# Designing a minibinder against a Chamaesiphon DUF2087 protein

Our target was a DUF2087 domain-containing protein from Chamaesiphon.

Target sequence: MALRVLSSFVENDLITEIPASRKKRRIILKWLVQKFELERRYSEQELNQIIKPIHIDTATLRRELVGYNMMQRDNSIYQRVPESDWRMDSNY

Starting binder sequence: NMTIAELKAEARRLFNEIQGLMARLYAVLAAGGPDAQRISKEILDQIEVVFRKWQPVHRRLKRGERRARRAGLTPEEADLQ

Computed backbone of the complex, before any changes:
């Protein structure tokens, strides 16, 4: 499932389309969040600069990463969350 | 007006353009220098322009391929639609 979803929606580090299916979308987000360092804090601008070449809809991807608790936002600063704390369903 | 074959060719062309821009972006960031931030921003703007052209072509292609599959067409027949 995960490898098939990635091959369908990711090509050469570009997300070709954000999946409508929540299950498939979570798989894409798990791949995306690995682009960020665990011990690094990111401003929203830095986050957008990393995401934008991967997919231009940075706002949707930021919102989804926070919604699954794969990243935390505090005072416009983002940090990657350890996988043990990720949600199975988005709070959004 | 575009056939599935024409959509495939156009989507590939635009995707390759995005890939070239991504490679230039990463090279600028790796080299650094006083203009790196300005140049990377210009490249990111260009990526957005090309992506906005690519995305509707990609979506039309996927819809056309799905329609041809549901109609039972061979790959060759589908390309003419």
């Amino acid at each position: 499932m995960a490898l098939r979803v990635l091959s369908s929606f990711v090509e050469n580090d570009l997300i070709t389309e954000i999946p409508a299916s929540r299950k498939k979308r979570r798989i894409i987000l798990k791949w995306l969040v690995q682009k960020f360092e665990l011990e690094r804090r990111y401003s929203e601008q830095e986050l957008n600069q990393i995401i934008k070449p991967i997919h231009i809809d940075t706002a949707t991807l930021r919102r989804e990463l926070v919604g699954y608790n794969m990243m935390q936002r505090d005072n416009s600063i983002y940090q990657r969350v350890p996988e043990s704390d990720w949600r199975m369903d988005s709070n959004y | 007006n575009m056939t599935i074959a024409e959509l495939k060719a156009e989507a590939r062309r635009l995707f390759n353009e995005i890939q070239g821009l991504m490679a230039r972006l990463y090279a600028v960031l790796a080299a650094g220098g006083p203009d790196a931030q300005r140049i990377s921003k210009e490249i990111l703007d260009q990526i957005e322009v090309v992506f906005r052209k690519w995305q509707p072509v990609h979506r039309r292609l996927k819809r056309g391929e799905r329609r041809a599959r549901r109609a039972g067409l061979t790959p060759e027949e589908a390309d003419l639609q």

Every structure and effect on binding here came from a prediction model, so take them as presumably sensible guesses rather than measurements.

## The surface around target L14 and P53

The first design, N16S+W54Y, ranked far worse than the starting binder, our initial template. On the binder, N16 in helix 1 had no stable partner, while W54 in helix 2 lay against target L14 and T16. The variant could not be placed reliably. Shrinking the tryptophan ring was the likelier cause, though this pair could not establish that.

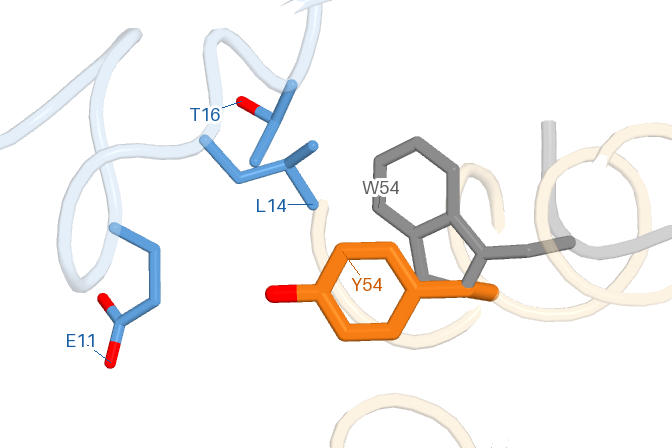
W54Y near target E11, L14 and T16, with the old side chain gray, the new one orange and target residues blue. Each close-up shows one of several predicted models, with close polar atoms joined by dashes; only those that persist from model to model count as bonds in the text.

Q37T+L44I was predicted to impair binding. In binder helix 2, Q37 had grazed target Q45 and Q49, and L44 had rested on target K52 and P53. No convincing complex emerged. Both new side chains branch close to the backbone, which helices tend to dislike, so either could have contributed.

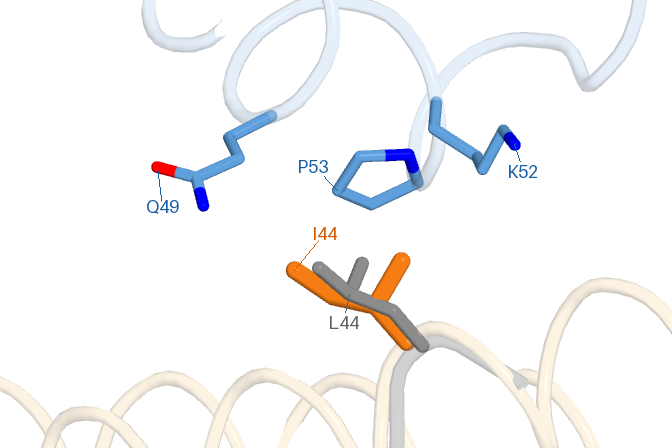
L44I beside target Q49, K52 and P53.

L21I alone ranked far worse. Binder L21, in helix 1, had made no consistent contact with the target, yet the variant's docking became uncertain. The contacts did not explain this; perhaps isoleucine disturbed the binder's own packing.

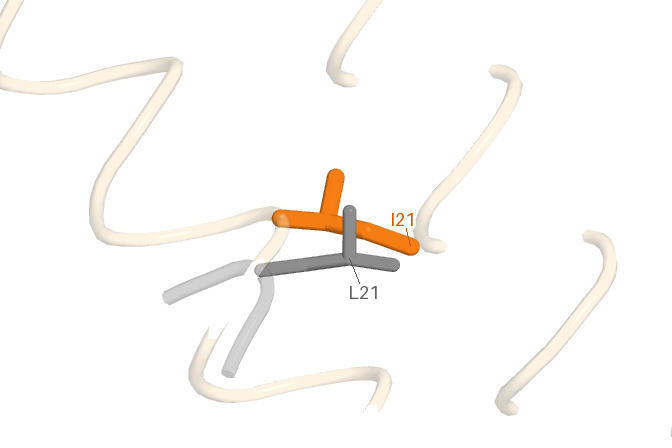
L21I, with no target residue near enough to draw.

E48M was predicted to be very damaging. From helix 2, binder E48 had formed a salt bridge with target K52 and leaned against that lysine and target I56. Methionine offers similar reach without the charge, which may be why no dependable binding arrangement remained.

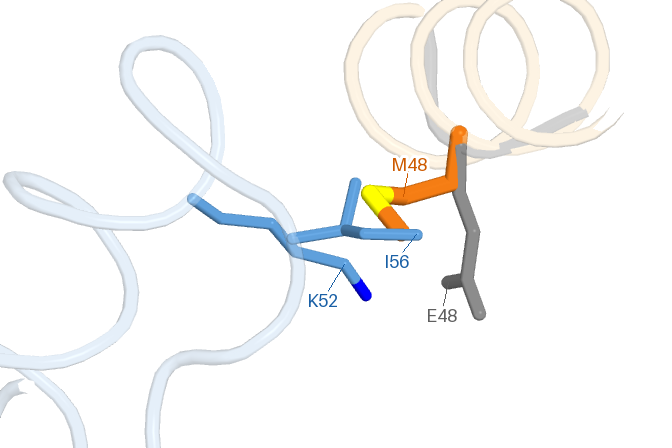
E48M laid onto the template's pose, with target K52 and I56.

The next design, F51I, ranked far worse. Binder F51, in helix 2, had nestled against target L14, H55 and I56. With isoleucine, the complex was poorly defined, suggesting that a short, branched side chain could not span the patch as the flat ring had.

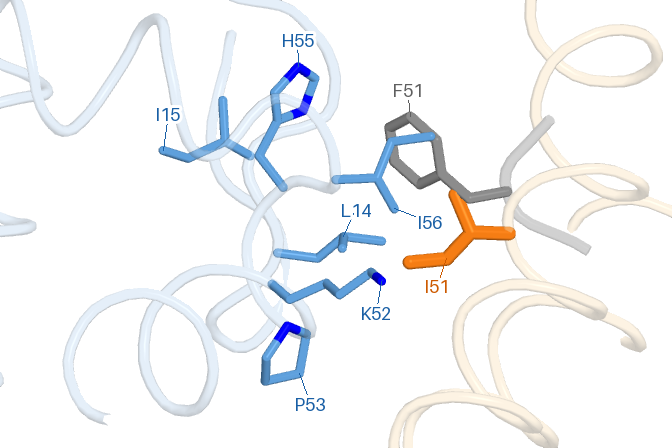
F51I among target L14, I15, K52, P53, H55 and I56.

M22F+W54H was predicted to impair binding severely. Binder M22, in helix 1, had touched target D13 and P53, while binder W54 had covered target L14 and T16. One site gained a rigid ring and the other lost hydrophobic area. Either change might explain why the binder found no clear placement.

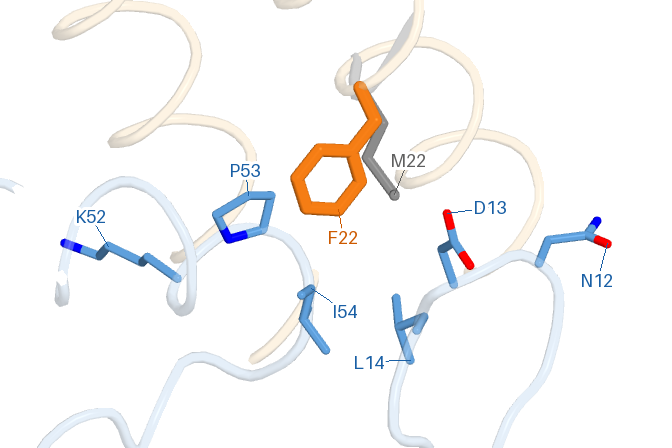
M22F overlaid on the template's pose, near target N12, D13, L14 and P53.

I18A+M22F ranked far below the template. Binder I18, in helix 1, had rested against target L14, and the variant gave no trustworthy complex. Alanine may have left a gap, or phenylalanine may have crowded target D13 and P53. M22F was never tested alone, so its share remained unknown.

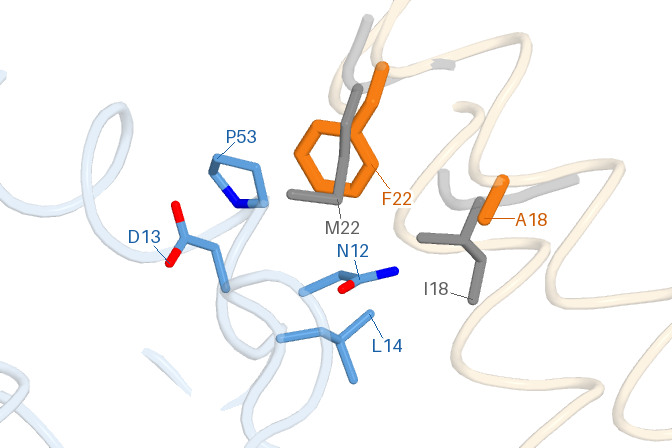
I18A+M22F on the template's pose, with target N12, D13, L14 and P53.

## The edges at target P53, T16 and E17

L25M+R59H was predicted to be damaging. Binder L25, in helix 1, had sat against the ring of target P53, whereas binder R59, in helix 2, had no regular partner. The new arrangement was too uncertain to read. Flexible methionine may have suited the proline less well, but the substitutions were not separated.

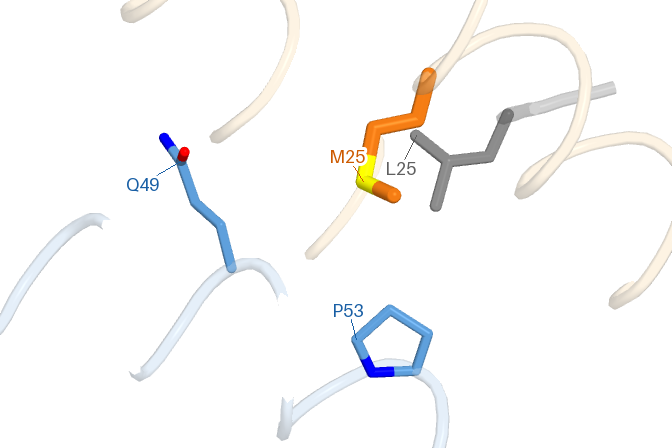
L25M next to target Q49 and P53.

Q55H was predicted to improve binding. In helix 2, binder Q55 had only brushed the target's own H55. The new histidine hydrogen-bonded to the backbone of target T16 and to target E17. Its ring holds its polar atoms in a fixed geometry, which plausibly helped anchor this loop. This design became the template.

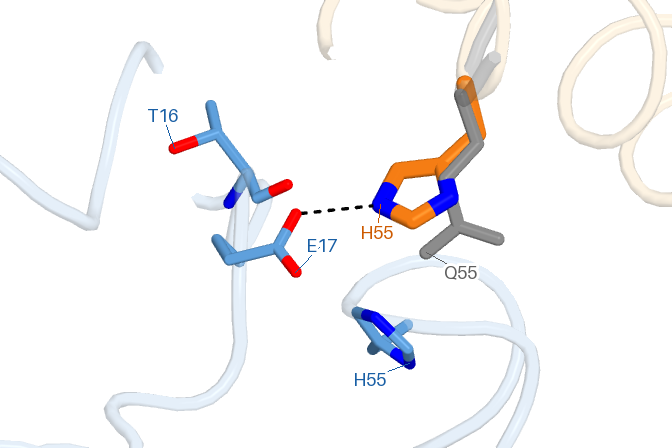
Binder Q55H with target T16, E17 and H55.

W54Y, now on its own, ranked worse than the new template. Where tryptophan had lain against target L14 and T16, tyrosine hardly reached them, and binder E48 also lost its packing against target K52. The broad double ring apparently covered this patch better.

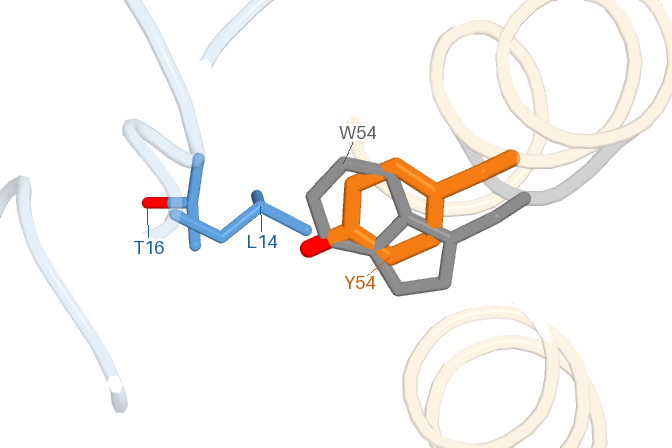
W54Y facing target L14 and T16.

R12F+H58F was predicted to be highly damaging. Binder R12, in helix 1, had no lasting contact, and binder H58, in helix 2, had skimmed target T16 and E17. Those sparse contacts did little to explain why docking became unreliable, although phenylalanine is a poor partner for an acidic side chain like target E17.

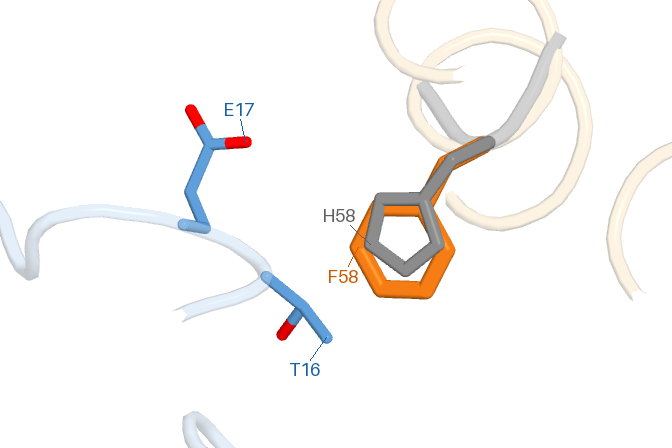
H58F superimposed on the template's pose, beside target T16 and E17.

## The target's N12 to E17 loop and neighboring P53

M22R ranked far better. In this template, binder M22 had only lightly touched target N12, D13 and P53. Arginine hydrogen-bonded to the backbone of each and packed against target D13 and P53, while binder Q19 gave up its bond to the backbone of target N12. Arginine's tip is rich in hydrogen-bond donors, which probably let it link carbonyls in the target's loop and helix. The substitution joined Q55H in the template.

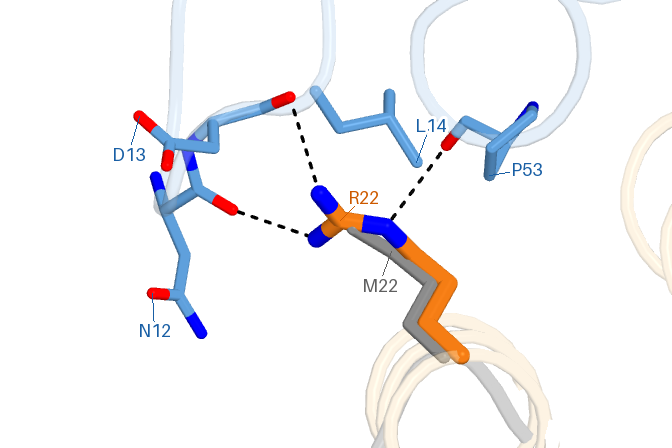
M22R amid target N12, D13, L14 and P53.

K53R+W54Y was predicted to impair binding. Binder position 53, in helix 2, had no steady partner before or after, and tyrosine kept target T16 but lost target L14. Binder Q19 regained its backbone bond, but binder F15 and E48 stopped packing against target N12 and K52, respectively, and binder H55 lost its hydrogen bond to target E17. Given its earlier result alone, W54Y was the likelier cause.

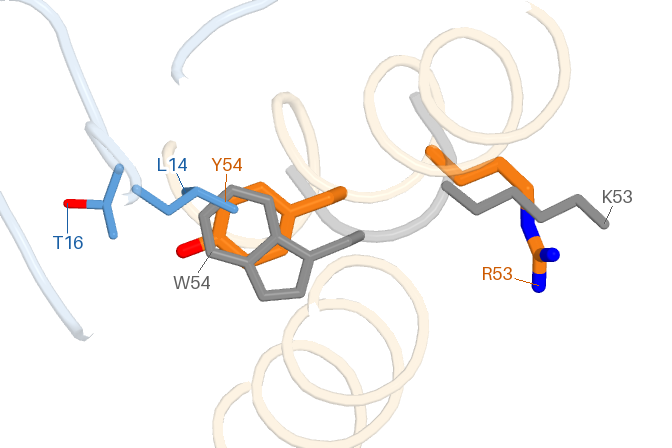
K53R+W54Y with target L14 and T16.

R22P ranked far worse. Proline removed the side chain that had bonded to the backbone of target N12, D13 and P53, and no credible complex remained. It may also have distorted binder helix 1, since proline lacks the backbone hydrogen that a helix uses.

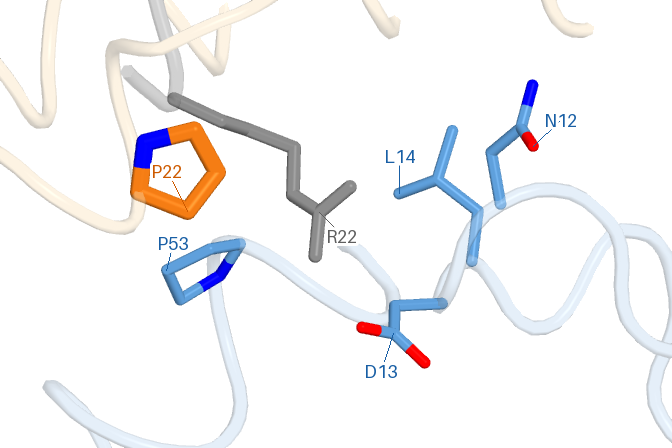
R22P opposite target N12, D13, L14 and P53.

I47L was predicted to impair binding greatly. Binder I47, in helix 2, had made only glancing contact with target K52 and P53, and leucine settled more fully against that proline. However, binder F15 lost target N12, and binder I18 and W54 lost target L14. A closer local fit may have shifted the binder away from the loop.

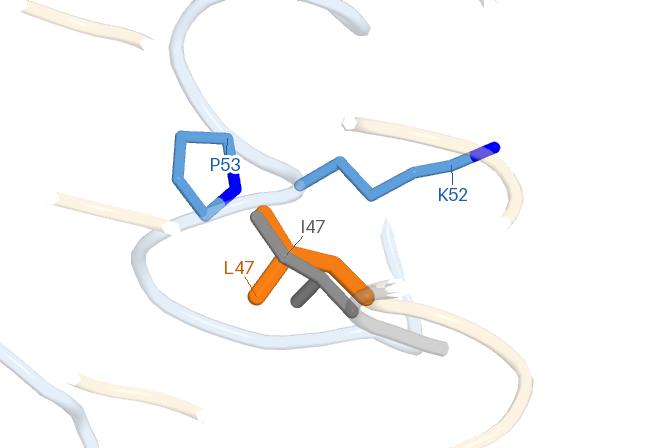
I47L alongside target K52 and P53.

R13A+Q19M, both in binder helix 1, was predicted to be advantageous. Position 13 had no persistent target contact either way, and methionine lay against target N12 as glutamine had. Binder I18 even lost its packing against target L14, so the contacts did not explain the gain. Alanine and methionine both favor helices, a possible reason, but neither could be credited alone. Both entered the template.

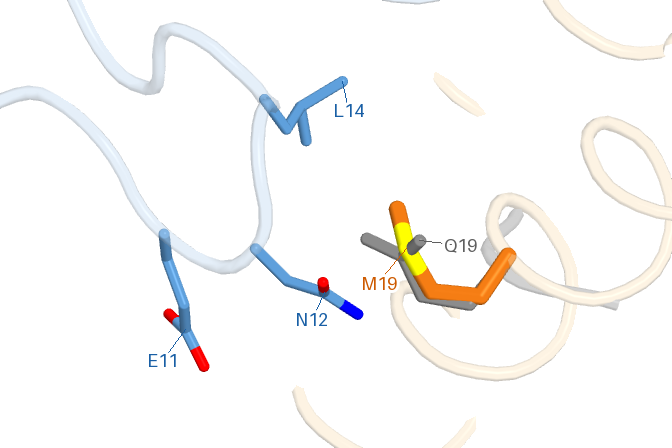
Q19M near target E11, N12 and L14.

H55K ranked worse. Binder H55 had hydrogen-bonded to the backbone of target T16 and to target E17, while lysine found no stable partner. Binder M19 gained target L14, but binder W54, H58 and R59 lost their packing against target L14, T16 and E17, respectively. Histidine's geometry seemed to matter more than a positive charge near the glutamate.

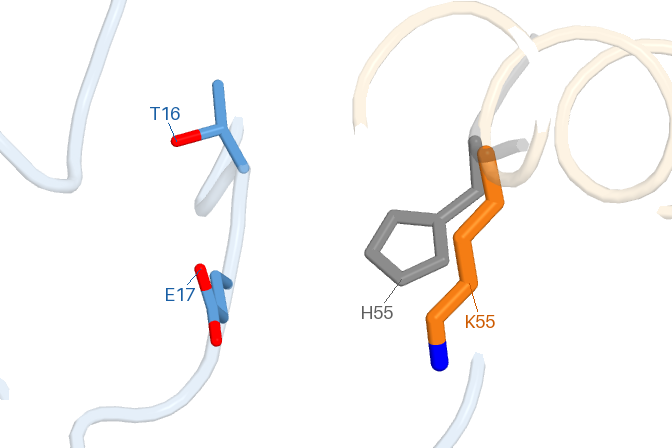
Binder H55K beside target T16 and E17.

M19F+I47R was predicted to be severely damaging. Binder M19 had rested on target N12, and binder I47 had just reached target K52 and P53. The variant's position on the target was unresolved. Arginine may have been repelled by target K52, or phenylalanine may have crowded the loop.

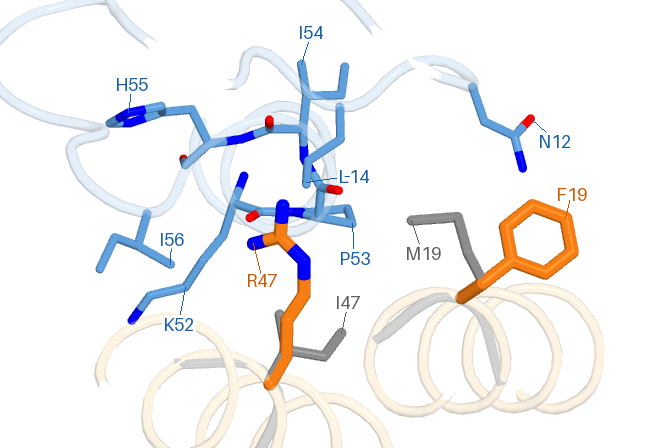
M19F+I47R placed on the template's pose, with target residues including N12, L14, K52 and P53.

## The interface as a whole

The best design carried R13A+Q19M+M22R+Q55H. It ranked far better than the starting binder, and its interface was predicted with confidence.

Final binder sequence: NMTIAELKAEARALFNEIMGLRARLYAVLAAGGPDAQRISKEILDQIEVVFRKWHPVHRRLKRGERRARRAGLTPEEADLQ

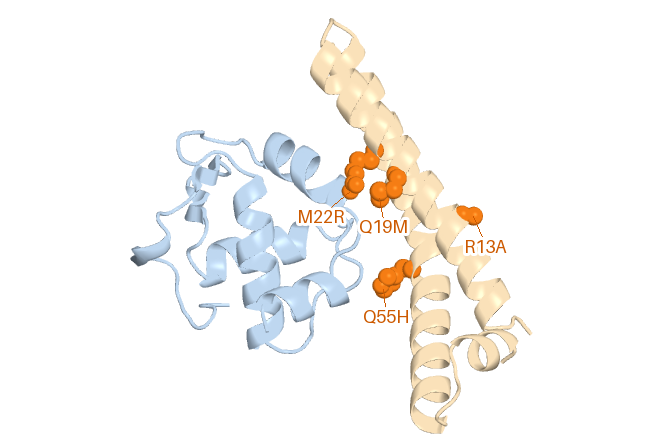
The final complex, with the target pale blue, the binder pale orange and side chains that differ from the start as orange spheres.

So what did this target want? The predictions favored hydrogen bonds to its backbone: arginine at binder position 22 for target N12, D13 and P53, and histidine at binder position 55 for target T16, with a further bond to target E17. They also favored large aromatics, with binder F51 against target L14, H55 and I56, and binder W54 over target L14 and T16. An acidic side chain at binder position 48 suited target K52.

Other contacts supported the final model, though they were not tested singly. Hydrophobic binder F15 and M19 lined the loop around target N12, and binder L25 and L44 covered target P53. At the polar edges, binder Q37 and S40 hydrogen-bonded to target Q49, binder H58 met target T16, and binder R59 formed a salt bridge with target E17.

On the binder, the predictions argued against smaller side chains at 51 or 54, losing the charge at 48, proline at 22 and lysine at 55. They also favored keeping L21 and I47, where even exchanging leucine and isoleucine carried a large predicted cost despite little direct contact with the target.